# Refining a minibinder against an Acidobacteriota DUF1990 protein

The starting design is an 84-residue minibinder that lays two helices against a DUF1990 domain-containing protein from an Acidobacteriota bacterium. All structures here are modeled, and every verdict on binding is a computed prediction rather than a measurement.

Target sequence: MFLLNKPDETFIRRFLEEREGEPFSYPEPGASRAVAPSGYNVDHNRVMLGEGRETFSKAIIALKSWKMFDIQWLKLCWADTPIVVGATIGVLVNHLGFWSLNANRIVYVMEEKGEIERYGFAYGTLLAHAECGEERFSVEYHRADNKVWFEIYAFSKPKHILAKAGYPFSRRLQKRFAKESKKAMVNAVNNGHINGSFNPTPP

Starting binder sequence: DDDPDSPAGRAYNKRLFKLYLPELSDELKATQARYKRASREVREIGDDDSDEYKARKKARDRAAFKIEYLKQEKPVIRIFIALL

In silico complex, binder last:
Amino acid sequence: MFLLNKPDETFIRRFLEEREGEPFSYPEPGASRAVAPSGYNVDHNRVMLGEGRETFSKAIIALKSWKMFDIQWLKLCWADTPIVVGATIGVLVNHLGFWSLNANRIVYVMEEKGEIERYGFAYGTLLAHAECGEERFSVEYHRADNKVWFEIYAFSKPKHILAKAGYPFSRRLQKRFAKESKKAMVNAVNNGHINGSFNPTPP
Amino acid sequence: DDDPDSPAGRAYNKRLFKLYLPELSDELKATQARYKRASREVREIGDDDSDEYKARKKARDRAAFKIEYLKQEKPVIRIFIALL
């Protein structure tokens, strides 16, 4: 939704309460685990965070603390939200003169062992008329080369005629979010390190 | 590919917001009608401990909140149309 004035915390909490019982805006919750459904725009974004198990442990903490949302023009509502299935999250965006507020819900949490160790989660859209889609955030440790990666995997489309009206605006914001989210994770992992860890530049 | 700040991108977004504004107006009217109906139902039930009363009161309060933010969104969309 678009707002002329910055909403206060009471307004945002009421907005999120109204969304807690809503179904997902799309029929494929959890599809970001595998091949994205047909008819969606698919976005992959990756950045190297550094090397080693210590870096991977810091990356998991950064992800659980929502550090990929540490972006000056947006506020996660709320940054203390636990990473659990069914948790509802608001995204408040400052557009320099007006505001937008949207809601998402966590679909799944994943932990994987093996040659590539992973921790991640995905959330999906609840608002029927903004857009429909799902976004996965994950961190990976690659045993073969000792590298740690952050990945954003997303699929999205407009749901109906009203969502089509907002969709070009949403695509621009999605691309900007992915770029700045990668920078935020690199900063959180490397600026949160104690001495003795590499502070790598992204590739 | 299309720059939203180009003349073509601005014209496209202006048309989209012009389509969106009447949808907001229709949703506001529909929500106001739901509020009036739910308010009448709350008065008619009268038993503030019943599950039906609580459900109708919740429906009224949801409609009231939605009216609040729809009234806030419409002026923003009008400003976008005027500036694009």

The binder's helix 2 makes most of the contacts. Its D61, R62, F65 and Y69 face the target helix bearing F11, R14, F15, E18 and R19. Farther along, the binder's Q72, E73, V76, I77 and F80 cover the target's N-terminal strand (M1 to L3) and loop residues L4 and F98. Helix 1 and the loop before it rest on a second target patch, from L162 to R172.

Each design mutates the baseline, the best sequence so far, and is compared with it.

## E73F

E73F, in helix 2, is disfavored by the calculation. The binder's E73 lies against the target's M1 and F2 and hydrogen-bonds to the backbone of F2. With phenylalanine there, the model finds no reliable placement for the binder. A ring cannot replace that hydrogen bond, which may be what aligns the helix with the strand.

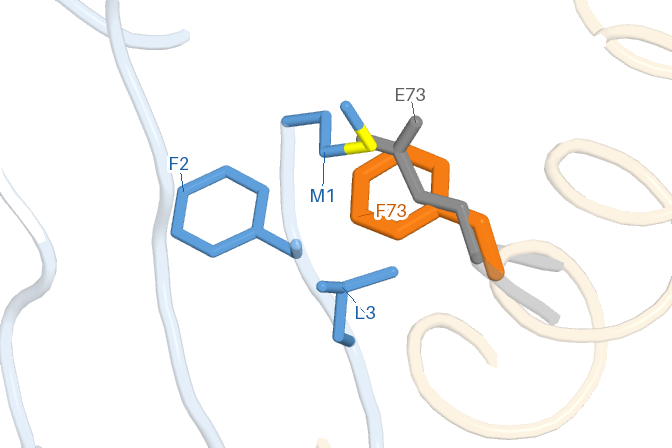
E73F laid onto the earlier design's pose near target M1, F2 and L3, with the old side chain gray, the new one orange and target residues blue. In every panel, a dashed line is a polar contact in that particular model; a bond that most other predictions lack is treated as absent in the text.

## R62V+E73F

The calculation disfavors R62V+E73F, both in helix 2. The binder's R62 touches the target's E18 and forms a salt bridge with it. Valine removes that charge, and the binding mode is again uncertain. Since E73F alone has the same effect, little can be concluded about valine.

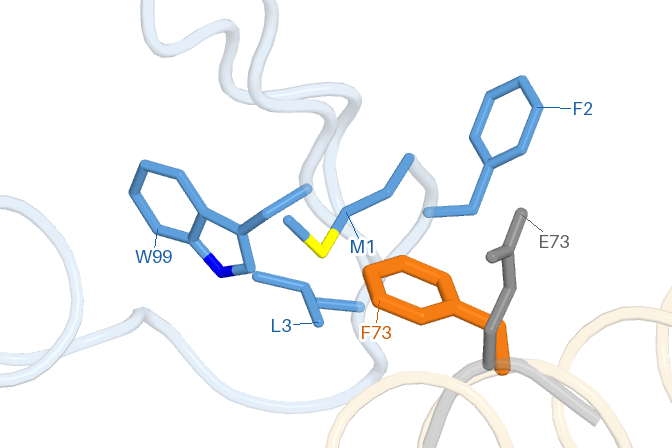
E73F from this pair, laid onto the earlier design's pose beside target M1, F2, L3 and W99.

## Y69E

Y69E, in helix 2, is strongly favored and becomes the baseline. The tyrosine rests on the target's M1 and F11 and hydrogen-bonds to its R19. Glutamate keeps the M1 contact and forms a salt bridge with R19, so charge pairing is the likely source of the gain.

Nearby, the binder's E68 takes over contact with target F11, and the binder's I79 reaches target L4. The design improves even though the binder's K66 now sits near the like charge of target R19.

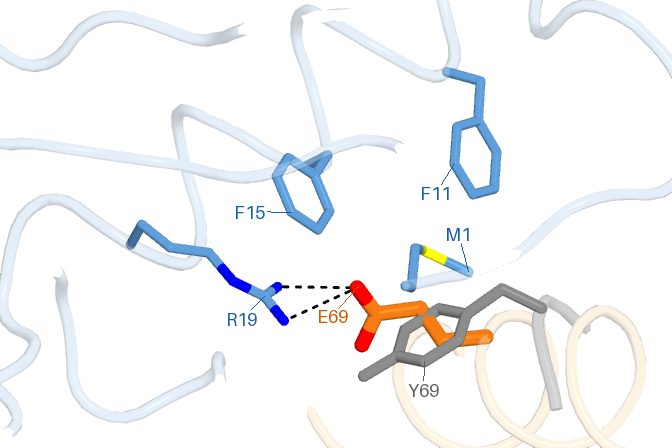
Y69E among target M1, F11, F15 and R19.

## D61Q+E73L

D61Q+E73L, both in helix 2, is strongly disfavored. In the baseline, the binder's D61 has a hydrogen bond involving backbone with target R14, and its E73 bonds to the backbone of target F2. The variant has no dependable pose. Leucine, like phenylalanine, cannot hydrogen-bond through its side chain, but glutamine may share the blame.

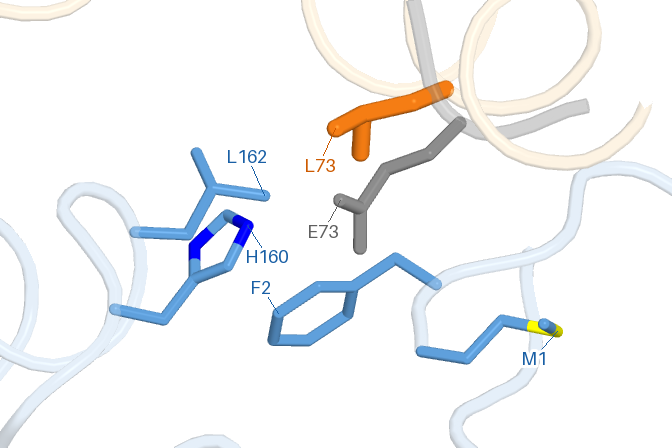
E73L with target M1, F2, H160 and L162.

## F80L

The calculation goes against F80L, near the end of helix 2. The binder's F80 contacts both F2 and F98 of the target, whereas leucine reaches only F98. The smaller side chain seems unable to span the two rings.

Helix 1 also adjusts. Its F17 trades target A165 for F2, its L19 gains target L162, and its L16 leaves target I161 and K164.

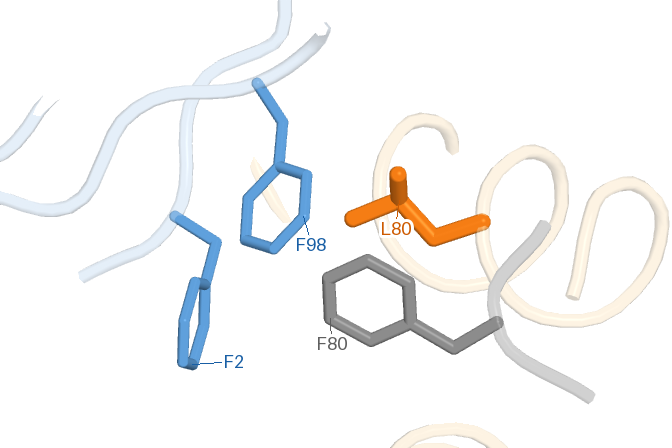
F80L beside target F2 and F98.

## F65D

F65D, in helix 2, is heavily disfavored. The binder's F65 nestles among the target's F11, R14, F15 and E18, and with aspartate the model cannot place the binder with confidence. The mutation probably costs twice, removing a large nonpolar surface and putting a negative charge near target E18.

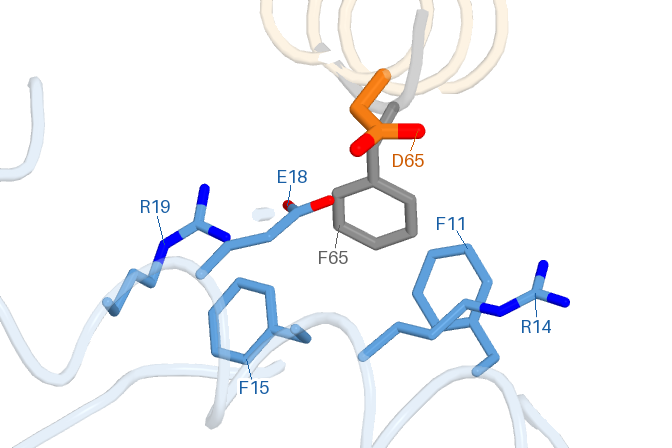
F65D amid target F11, R14, F15, E18 and R19.

## R62K+F80Y

R62K+F80Y, both in helix 2, comes out disfavored. Lysine keeps the positive charge but only grazes the target's R14 and E18, without arginine's salt bridge. Tyrosine holds on to target F98 but exchanges F2 for L162.

The binder's E73 gains a hydrogen bond to target H160, while helix 1 loses contacts with target I161, K164 and A165. Either mutation could be responsible for the decline.

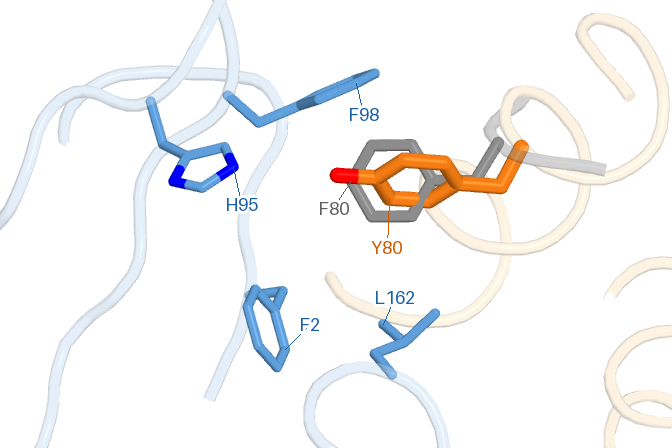
F80Y with target F2, H95, F98 and L162.

## D61W

The calculation disfavors D61W in helix 2. Tryptophan leans against the target's R14, but the hydrogen bond present with D61 disappears. A small acidic residue appears to suit this spot beside an arginine better than a bulky ring does.

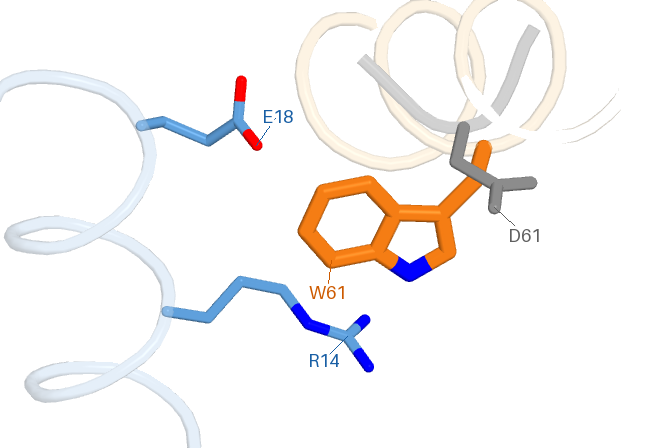
D61W next to target R14 and E18.

## L16V+F80Y

L16V+F80Y, with one mutation in each helix, is disfavored. The binder's L16 touches the target's I161, K164 and A165, while the shorter valine touches L162 and A165. Tyrosine this time keeps both target F2 and F98.

The binder shifts, and its E68 loses target F11. Valine's shorter reach may contribute, but its effect cannot be separated from that of the tyrosine.

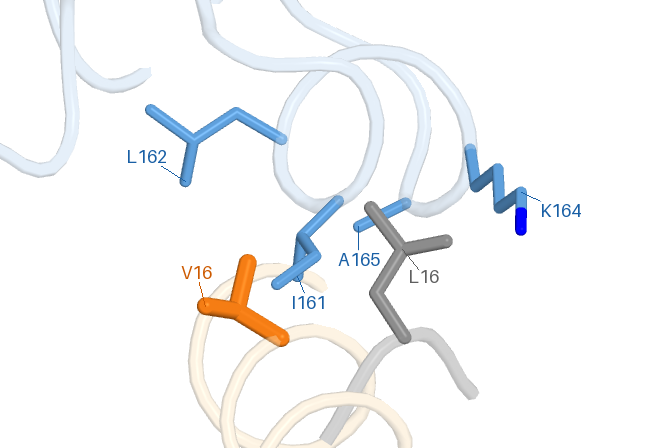
L16V against target I161, L162, K164 and A165.

## D61L+E69V

The calculation strongly disfavors D61L+E69V, both in helix 2. Leucine gives up the hydrogen bond with target R14 and makes no lasting contact. Valine touches target M1 and F11 but cannot form the salt bridge with R19.

The binder's E73 also leaves target M1, and its I79 leaves target L4. Its K66 is no longer close to target R19, but any relief is apparently outweighed by the lost polar interactions.

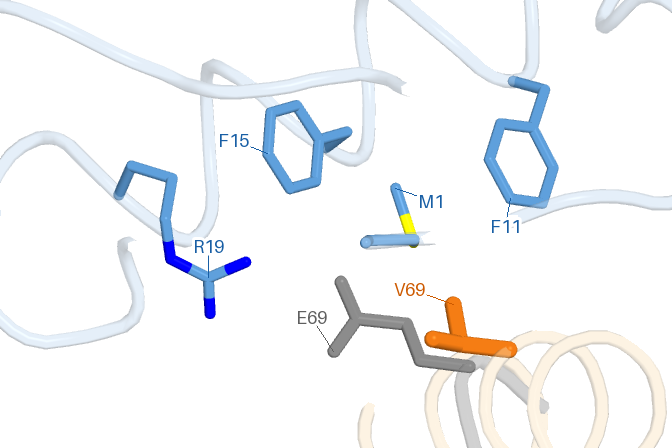
E69V among target M1, F11, F15 and R19.

## E69W

E69W, in helix 2, is disfavored by a wide margin. Glutamate's contact with target M1 and salt bridge to R19 give way to a complex the model cannot settle. Tryptophan has no charge and may be too bulky. Alongside the tyrosine and valine results, this suggests that pairing with R19 matters more here than nonpolar surface.

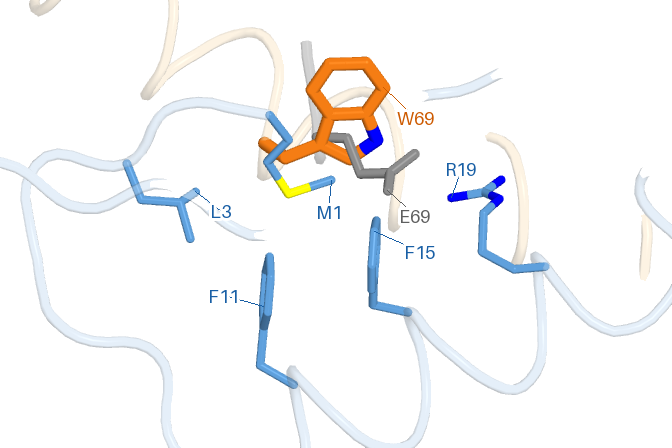
E69W with target M1, L3, F11, F15 and R19.

## P4V+E73D

P4V+E73D, in the N-terminal loop and helix 2, is strongly disfavored. The binder's P4 rests on target P168 and R172, whereas valine finds no stable partner. Aspartate preserves the hydrogen bond to the backbone of target F2 and the contact with M1, but no longer lies against F2.

The binder adopts a different pose, so keeping that bond is not enough in this pair. The shorter acid, the loss of proline's rigidity, or both may be the cause.

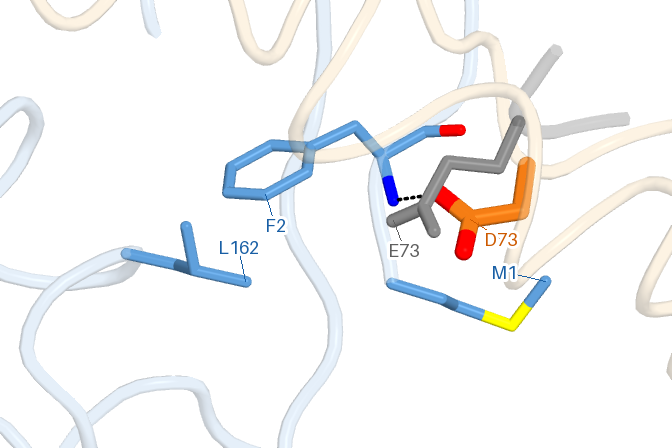
E73D near target M1, F2 and L162.

## I79M

I79M, late in helix 2, is favored by the calculation and joins Y69E in the baseline. Isoleucine touches only the target's L4, while methionine reaches F98 as well. Its longer, flexible side chain plausibly fits this nonpolar patch more fully.

The binder's E73 gains a hydrogen bond to target H160, and its F80 gains target L162. Helix 1 loses contacts with target I161, K164 and A165. Those losses also accompany the disfavored R62K+F80Y, so they do not explain the outcome.

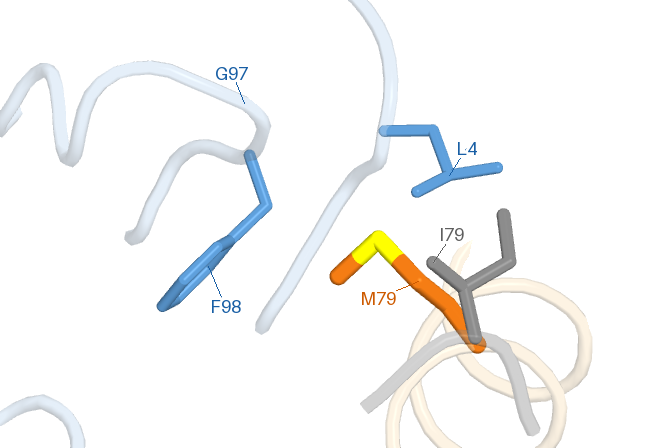
I79M beside target L4, G97 and F98.

## N13R+R62S

The calculation favors N13R+R62S, and both mutations are carried forward. In helix 1, the binder's N13 touches target A165 and hydrogen-bonds to its backbone. Arginine drops that bond but stretches across both A165 and P168. In helix 2, serine replaces the salt bridge to target E18 with a hydrogen bond.

The binder's L16 regains target K164 and A165, and its L19 regains target I161. Meanwhile, its E73 loses the bond to target H160, and its I77 and F80 leave target L162. Neither mutation can be credited alone, but the salt bridge to E18 is evidently dispensable in this setting.

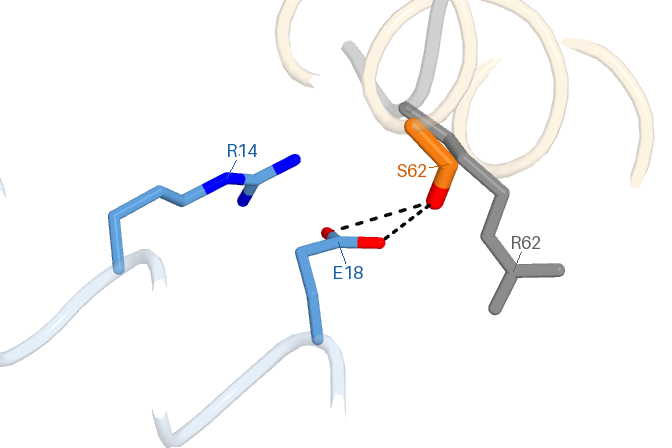
R62S facing target R14 and E18.

## L19I

L19I, in helix 1, is neither favored nor disfavored, and the baseline keeps leucine. Both residues touch the target's I161, which suggests that this contact tolerates either branching pattern.

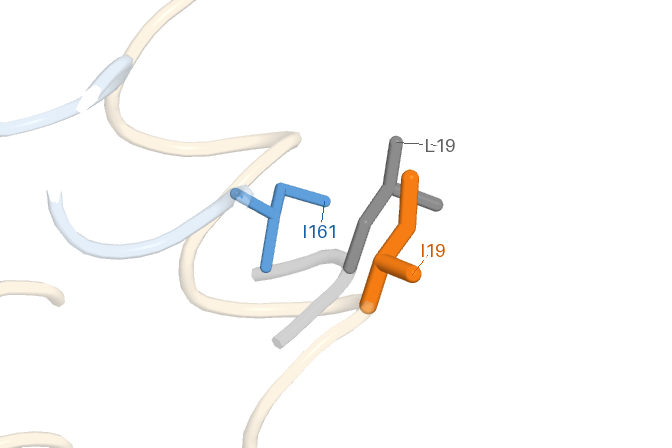
L19I against target I161.

## The resulting design

The best design is N13R+R62S+Y69E+I79M. The calculation strongly favors it over the start and models its interface with confidence.

Final binder sequence: DDDPDSPAGRAYRKRLFKLYLPELSDELKATQARYKRASREVREIGDDDSDEYKARKKARDSAAFKIEELKQEKPVIRMFIALL

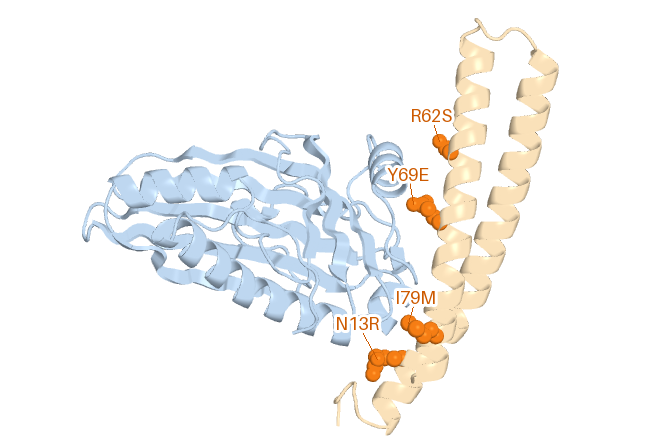
The whole final complex, with the target pale blue, the binder pale orange and the side chains that differ from the start as orange spheres.

## What this target wants from a binder

Along the target's F11 to R19 helix, the predictions favor a large nonpolar ring at binder position 65, flanked by acids. Glutamate at 69, paired with target R19, gives the clearest gain, and aspartate at 61 keeps the hydrogen bond with target R14. Position 62 can be small and polar, at least alongside arginine at 13.

At the target's N-terminal strand, they favor glutamate at binder position 73, bonded to the backbone of F2. The neighboring patch of target F2, L3, L4 and F98 suits nonpolar side chains with enough reach. The binder's V76 sits there throughout, with methionine preferred at 79 and phenylalanine at 80.

On the target's H160 to P168 patch, the best design uses the binder's P4, R13, L16, F17, L19 and Y20 for packing. Its E23 bonds to target H160, and its D5 pairs with target R172. Evidence here is thinner, because these positions are mutated only in pairs or not at all, apart from 19, which also accepts isoleucine.

The predictions argue against bulky aromatics in place of the binder's acids at 61, 69 and 73, against aspartate at 65, and against shrinking 80 to leucine. Aliphatic residues at those acidic positions and tyrosine at 80 also look unpromising, though they appear only in paired mutations.